Reshaping a minibinder against a nuclear transport factor 2 family protein

The starting design is a 69-residue minibinder with three helices, set against a nuclear transport factor 2 family protein from Flavobacteriaceae. All structures and binding outcomes here are computed, and none has been checked by experiment.

Target sequence: MKNTFLISLLVLLTTVSLNAQTKEEAKAAVDAFFEAFHKQDTIALGEMTYGEIKLNSISEKSGENELKSEDYGEFLKAIASIPKTTKFEERLLSYEINVDSKMANVWTPYEFYLDNSLSHCGVNNFQLIWVKSGWKIINITDTRSKDCN

Starting binder sequence: EETVEQLVARFAEYADSRFALPAMAHAARKELRAAKRRGDDEDVAMLEEILKLLEKEENEEFGLDDDDE

Folding the sequences together gives this model.
Amino acid sequence: MKNTFLISLLVLLTTVSLNAQTKEEAKAAVDAFFEAFHKQDTIALGEMTYGEIKLNSISEKSGENELKSEDYGEFLKAIASIPKTTKFEERLLSYEINVDSKMANVWTPYEFYLDNSLSHCGVNNFQLIWVKSGWKIINITDTRSKDCN
Amino acid sequence: EETVEQLVARFAEYADSRFALPAMAHAARKELRAAKRRGDDEDVAMLEEILKLLEKEENEEFGLDDDDE
């Protein structure tokens, strides 16, 4: 009886740790993206996508929302172009995460800092696909505003 | 080390990048302050010119007032 209880508890703990398609792993994929982004690590950033993607950004112009898109390859070149002496940081304020066996969505409000001064804010929306190597990015859309509260 | 001329040319190439634009404009402002401190009028002129472009792109991106000339 005592040994049976200990074996059952061990099995429970191992099954929890083997759930690889969790919200925690989707969060970790997004956190890893921003870690590489802050380091301007374009090799790491290039390995995080599923094929070639676009980055989408929504901002307001003259009272109307406007969408602009940027090829991921151009984004990588542009990030590499920023002088290393300029520190930039996207600070994620919270996470809302939905996970399916094939797809995840990560919704995260953010503030963007340049040398510790607030530049702008918005929301990121990541879509991820589950593949053998883990979560990969299939879409990033953000919003941008100078009106931060 | 990269010259101001090389830096400005690189910023002009990527001025329409949504994700890099705020950082490039910030970097250009830092370089302008440094060029002014050392009295380098040629660097100041180049940096002031690229900042007109970068700040115009920033204003359009964030829905600030456009240039109404």

On the binder's first helix, Leu7, Arg10, Phe11 and Tyr14 lie along the target's stretch from Lys77 to Pro83. The following loop sets Ser17, Arg18 and Phe19 against a target surface that includes Leu55, Lys68, Glu70 and Phe75. On the second helix, Ala20 and Ala23 rest on target Ile82, while His26 and Lys30 engage target Asp115. The third helix ends with Glu61 and Phe62 beside target Arg144. Each variant is built on the best design so far, called the parent, and compared with it.

1. In the Ala20 to Phe variant, predicted binding is weaker than in the parent. Alanine touches target Ala78 and Ile82, and the ring also reaches Phe37, Phe75 and Ile79. However, the backbone of binder Arg18 loses its hydrogen bond to target Glu70, suggesting that the bulky, rigid ring disturbs the neighbouring loop.

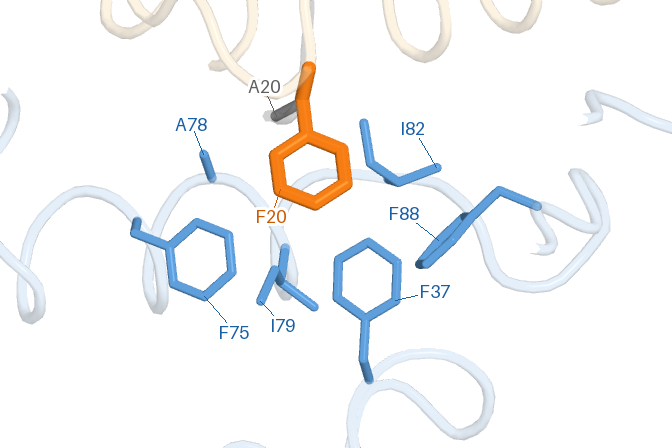
Ala20 to Phe, with the old side chain gray, the new one orange, and target residues including Phe37, Phe75 and Ile82 blue. Only one of the repeated predictions is pictured each time, with dashes for its possible hydrogen bonds; the text follows the consensus of the predictions, so the two can differ.

2. This variant changes Arg18 to Pro, Ala23 to Ile and Glu61 to Ser, and the predicted verdict is an equivalent binder. Ile23 extends beyond target Ile82 to Phe88, Phe112 and Leu114. Pro18 loses the backbone hydrogen bond to target Glu70, and Ser61 the salt bridge to target Arg144. Gains and losses may cancel, and the parent stays.

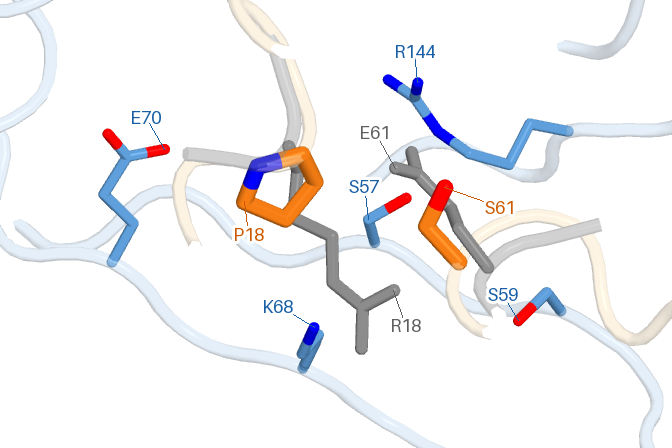
Arg18 to Pro and Glu61 to Ser, near target Ser59, Glu70 and Arg144.

3. Here is what Arg18 to Met does: it keeps predicted affinity unchanged. Methionine removes a positive charge beside target Lys68 and adds packing against Asn56, Ser69 and Glu70. Its backbone still bonds to target Glu70 and Arg144, which may matter more than the side chain in this parent.

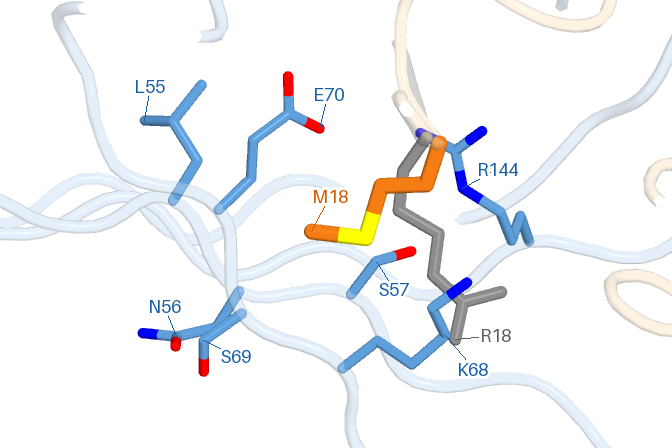
Arg18 to Met, beside target Asn56, Ser57, Lys68 and Glu70.

4. Modelling estimates that Ala20 to Leu does not change binding. Leucine reaches the same hydrophobic target residues as phenylalanine, while the binder's loop keeps its backbone bond to target Glu70. The smaller, more flexible side chain seems easier to accommodate, but its added contacts bring no net gain.

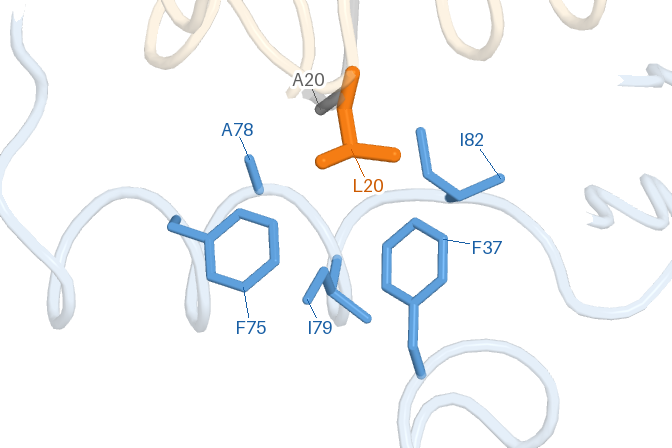
Ala20 to Leu, among target Phe37, Phe75, Ala78, Ile79 and Ile82.

5. With Phe11 to Leu, Ala20 to Lys and Phe62 to Glu, the binder likely ranks far below the parent. No reliable placement on the target emerges, so the new contacts are unknown. Lysine would bring charge toward nonpolar target Ala78 and Ile82, and the other substitutions remove rings from target Pro83 and His120. Any of these could contribute.

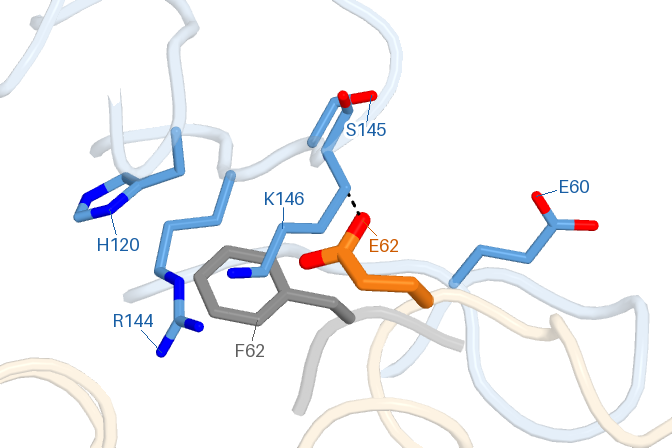
Phe62 to Glu, with target His120, Arg144, Ser145 and Lys146.

6. Arg18 to Gln is expected to leave affinity for the target intact. Glutamine gives up packing on target Ser57 but hydrogen bonds to the backbone of Lys68. As with methionine, the backbone bonds to target Glu70 and Arg144 survive, so this parent appears not to need the charge.

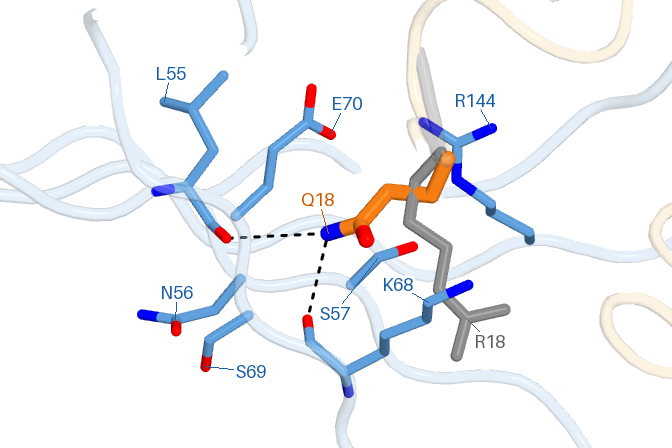
Arg18 to Gln, near target Ser57, Lys68, Glu70 and Arg144.

7. In the variant with Ala20 to Asn, Pro22 to Gly and Asp66 to Tyr, modelled binding is far weaker than in the parent. Asn20 puts a polar amide against target Ala78 and Ile82, Gly22 loses proline's packing on target His120, and Tyr66 finds no lasting partner. Burying the amide and loosening the helix are plausible costs that cannot be separated here.

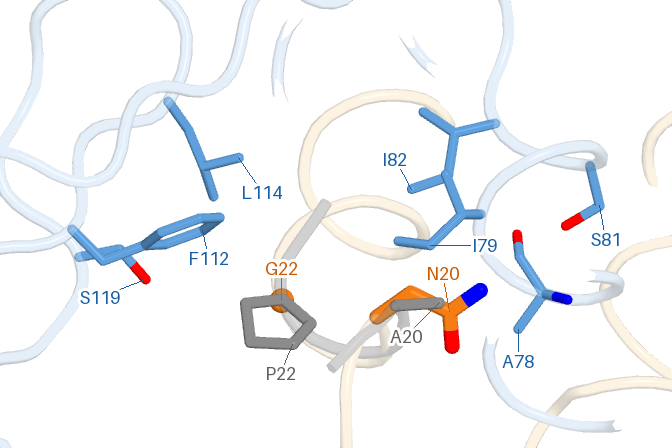
Ala20 to Asn and Pro22 to Gly, with target Ala78, Ile82 and Leu114.

8. For Ala45 to Glu, the computed verdict is an equivalent binder. Neither side chain at this third-helix position keeps contact with the target, which probably explains the indifference.

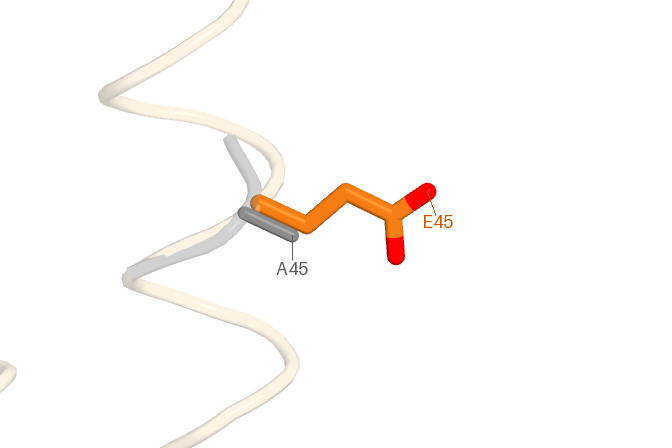
Ala45 to Glu, with no target residue near enough to draw.

9. Together, Tyr14 to Lys, Ala20 to Thr and Phe62 to Tyr lower predicted affinity sharply. Tyr14 lies across target Lys77, Ala78 and Ser81, whereas lysine only grazes that helix. Thr20 adds contact with target Ile79, and Tyr62 keeps the partners of phenylalanine. The lost ring at position 14 is a reasonable suspect, though the new hydroxyls may also cost something.

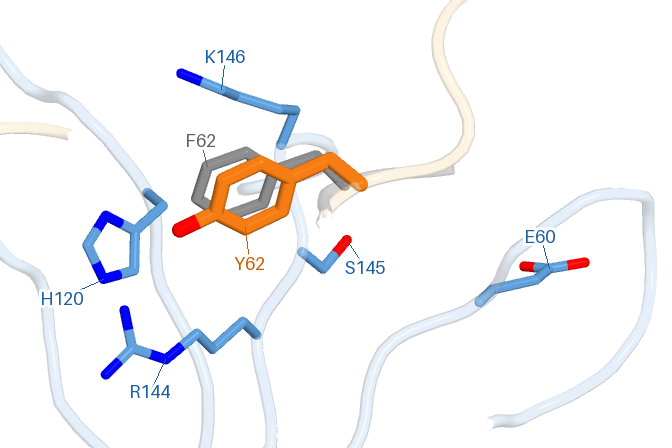
Phe62 to Tyr, beside target His120, Arg144, Ser145 and Lys146.

10. Modelling estimates that Ser17 to Asn boosts binding. Both loop residues hydrogen bond to target Glu70, so the direct contact does not explain the gain. Nearby, binder Tyr14 gains a hydrogen bond to target Ser81 and binder Arg18 gains one to target Ser57, although other contacts lapse, including the salt bridge from binder Glu61 to target Arg144. The loop may settle more favorably overall. This variant becomes the parent.

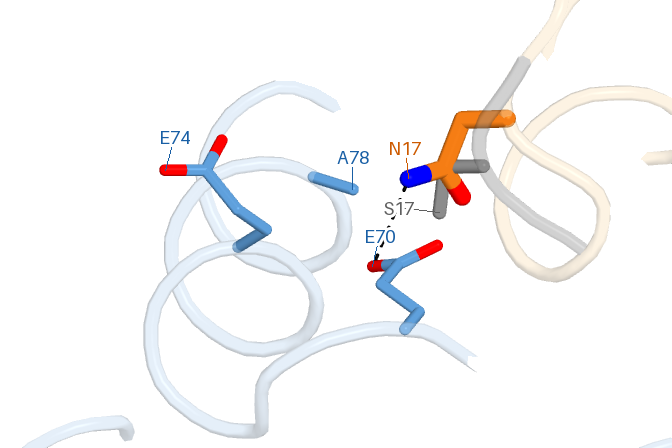
Ser17 to Asn, with target Glu70, Glu74 and Ala78.

11. With Ala20 to Val, Ala27 to Asp and Phe62 to Arg, the binder is predicted to rank far below the parent. Val20 adds contact with target Ile82, and Asp27 trades target Pro83 for a hydrogen bond to Thr86. Arg62 retains only target Lys146, abandoning His120, Arg144 and Ser145. Replacing a well-packed ring with positive charge near basic residues probably contributes.

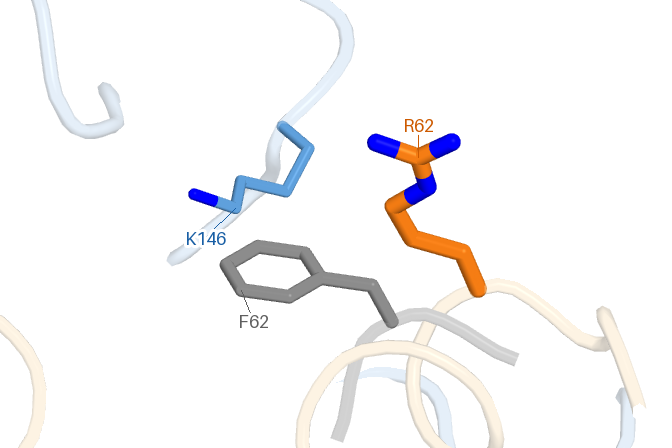
Phe62 to Arg near target Lys146, with the old binder laid onto the new pose.

12. Arg18 to Gln, Ala23 to Gly and Glu60 to Leu are expected to leave affinity about the same. Gln18 loses the hydrogen bonds to target Ser57 and Ser59, and Gly23 only brushes target Ile82. Leu60, like the glutamate before it, hardly meets target Lys61. A new salt bridge from binder Glu61 to that lysine may offset the losses.

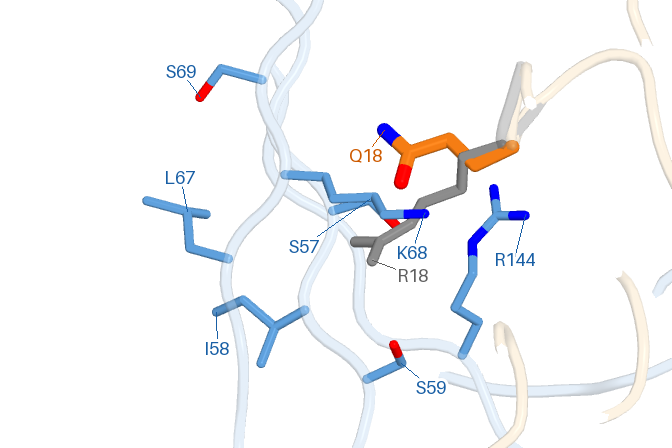
Arg18 to Gln, beside target Ser57, Ser59, Lys68 and Arg144.

13. In the variant with Ala20 to Lys, Ala23 to Ile and His26 to Leu, predicted binding is far weaker than in the parent. The modelled complex is too uncertain to read contacts from. Leucine cannot reproduce the hydrogen bond from binder His26 to target Asp115. Lys20 also appears in variant 5, which casts suspicion on charge there without isolating it.

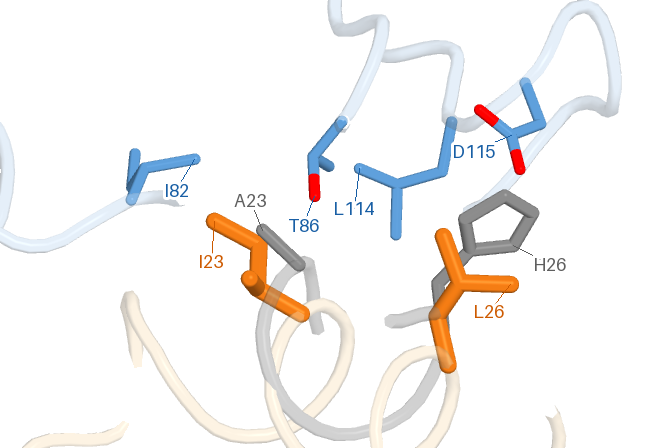
Ala23 to Ile and His26 to Leu, with target Ile82, Thr86, Leu114 and Asp115.

14. For Arg10 to Ile, Phe11 to Thr and Ala23 to Pro, the predicted verdict is a severely impaired binder. Ile10 loses the hydrogen bond to the backbone of target Ser81, and Thr11 lets go of target Pro83. Pro23 adds packing on target Phe112 and Leu114, but proline can distort a helix. The grip of both the first and second helices may suffer.

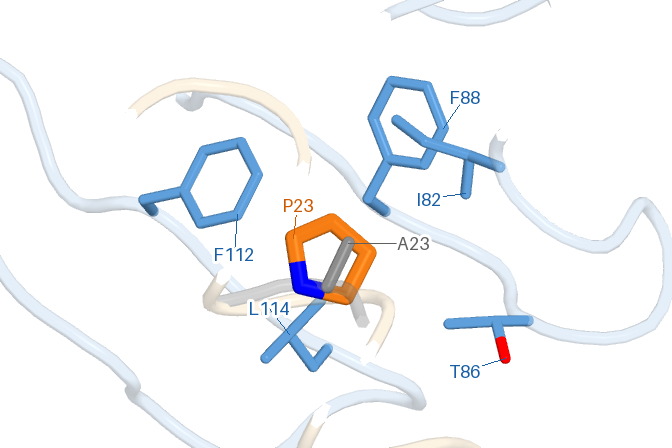
Ala23 to Pro, near target Ile82, Phe112 and Leu114.

15. Here is what Phe19 to Gln, Glu61 to Ser and Asp68 to Ala do together: they raise predicted affinity. Gln19 still lies against target Leu55 and Phe75, and adds hydrogen bonds to Asp142 and Arg144 that a phenyl ring cannot make. Ser61 loses a salt bridge to target Lys68 but keeps its backbone bond to target Ser59, while binder position 68 stays out of steady contact. Binder Arg18 leaves target Ser57 and gains a salt bridge to Glu66. The new polar contacts plausibly help, though no substitution is tested alone. All three pass into the new parent.

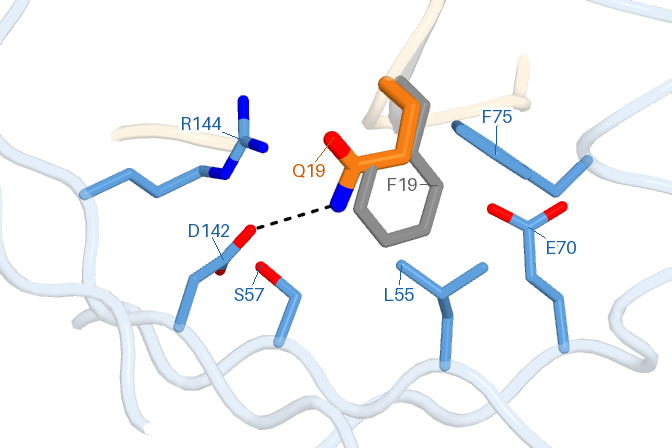
Phe19 to Gln, among target Leu55, Phe75, Asp142 and Arg144.

16. Modelling estimates that Ala23 to Ile diminishes binding. Isoleucine again reaches past target Ile82 to Phe88, Phe112 and Leu114. Meanwhile, target Ser81 loses its hydrogen bond with binder Tyr14 and its packing with binder Met24, and binder Ala20 leaves target Ile82. The bulk may shift the helices, a cost that could be absent or masked in variant 2, with its different parent and accompanying substitutions.

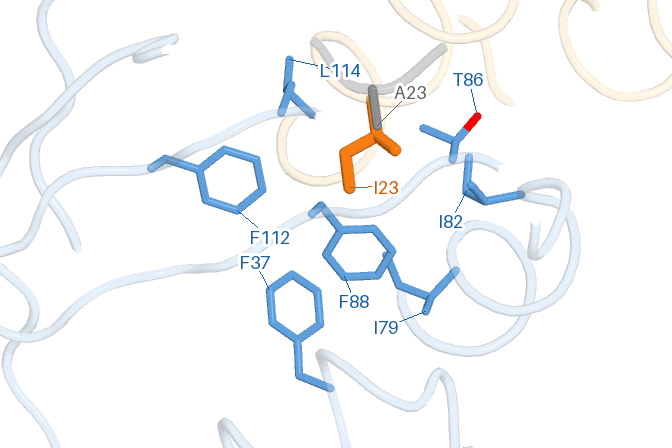
Ala23 to Ile, with target Ile82, Phe88, Phe112 and Leu114.

17. With Val44 to Ile, the binder likely ranks alongside the parent. This conservative change in the third helix makes no persistent target contact before or after, and it is not carried forward.

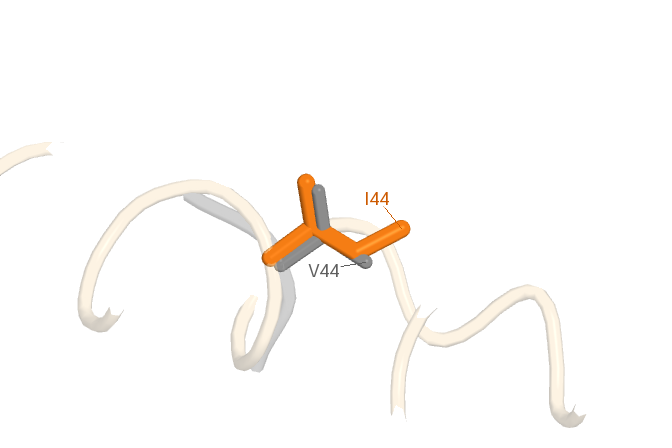
Val44 to Ile, with no target residue close enough to show.

18. Arg18 to Gln in this parent is expected to lower affinity. Glutamine keeps the backbone bond to target Arg144 but loses the salt bridge to Glu66 and the hydrogen bond to Ser59. Binder Gln19 also loses its bond to target Arg144. The parents of variants 6 and 12 lack the Glu66 bridge, which may be why they tolerate the same substitution.

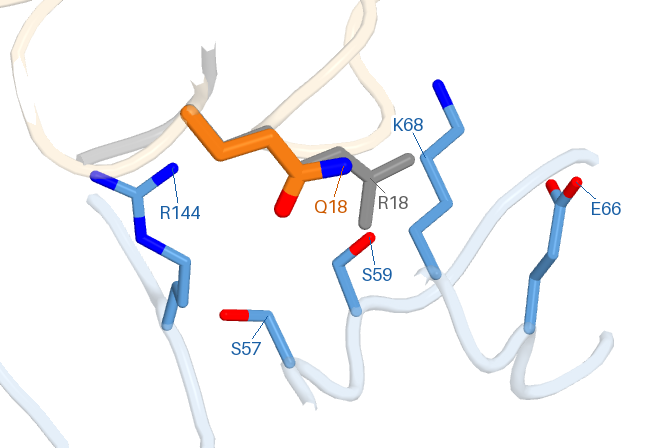
Arg18 to Gln, near target Ser59, Glu66, Lys68 and Arg144.

The best design is variant 15, which carries Ser17 to Asn, Phe19 to Gln, Glu61 to Ser and Asp68 to Ala. It is predicted to bind better than the starting design, and its interface is modelled with confidence.

Final binder sequence: EETVEQLVARFAEYADNRQALPAMAHAARKELRAAKRRGDDEDVAMLEEILKLLEKEENESFGLDDDAE

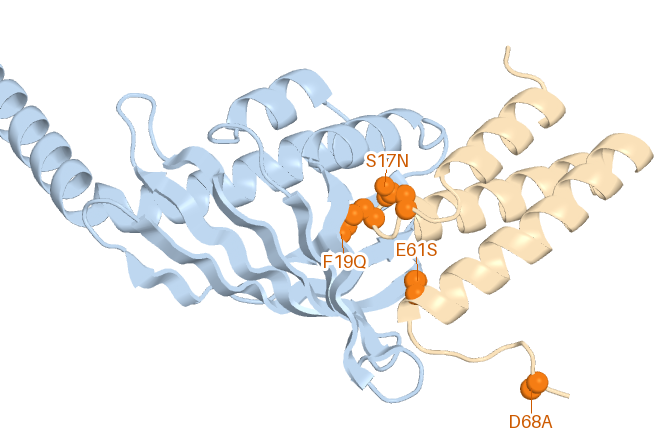
The whole final complex, with the target pale blue, the binder pale orange and the side chains that differ from the start as orange spheres.

Against this target, the predictions favor a polar binder loop: Asn17 bonding to target Glu70, Arg18 reaching target Ser59 and Glu66, and Gln19 linking target Asp142 and Arg144. Position 18 accepts several side chains in earlier parents but prefers arginine to glutamine once this network forms, so a neutral substitution deserves retesting when its neighbours change.

Around the loop, the predictions favor keeping aromatic side chains at binder positions 11, 14 and 62, against target Pro83, the Lys77 to Ser81 helix and the patch around His120, respectively. They also favor keeping binder Arg10 and His26 for their hydrogen bonds, and Pro22 and Ala27 for compact packing. The evidence for all these positions comes from combined substitutions. Serine suffices at binder position 61, where the backbone makes the bond.

Facing target Ala78 and Ile82, binder positions 20 and 23 are best kept small and nonpolar, although leucine is tolerated at 20. The predictions disfavor phenylalanine at 20 and, in the final design, isoleucine at 23, even though both touch more of the target. Charged or polar residues at 20, proline at 23 and charges at 62 appear only in combinations predicted to bind far worse, and are best avoided.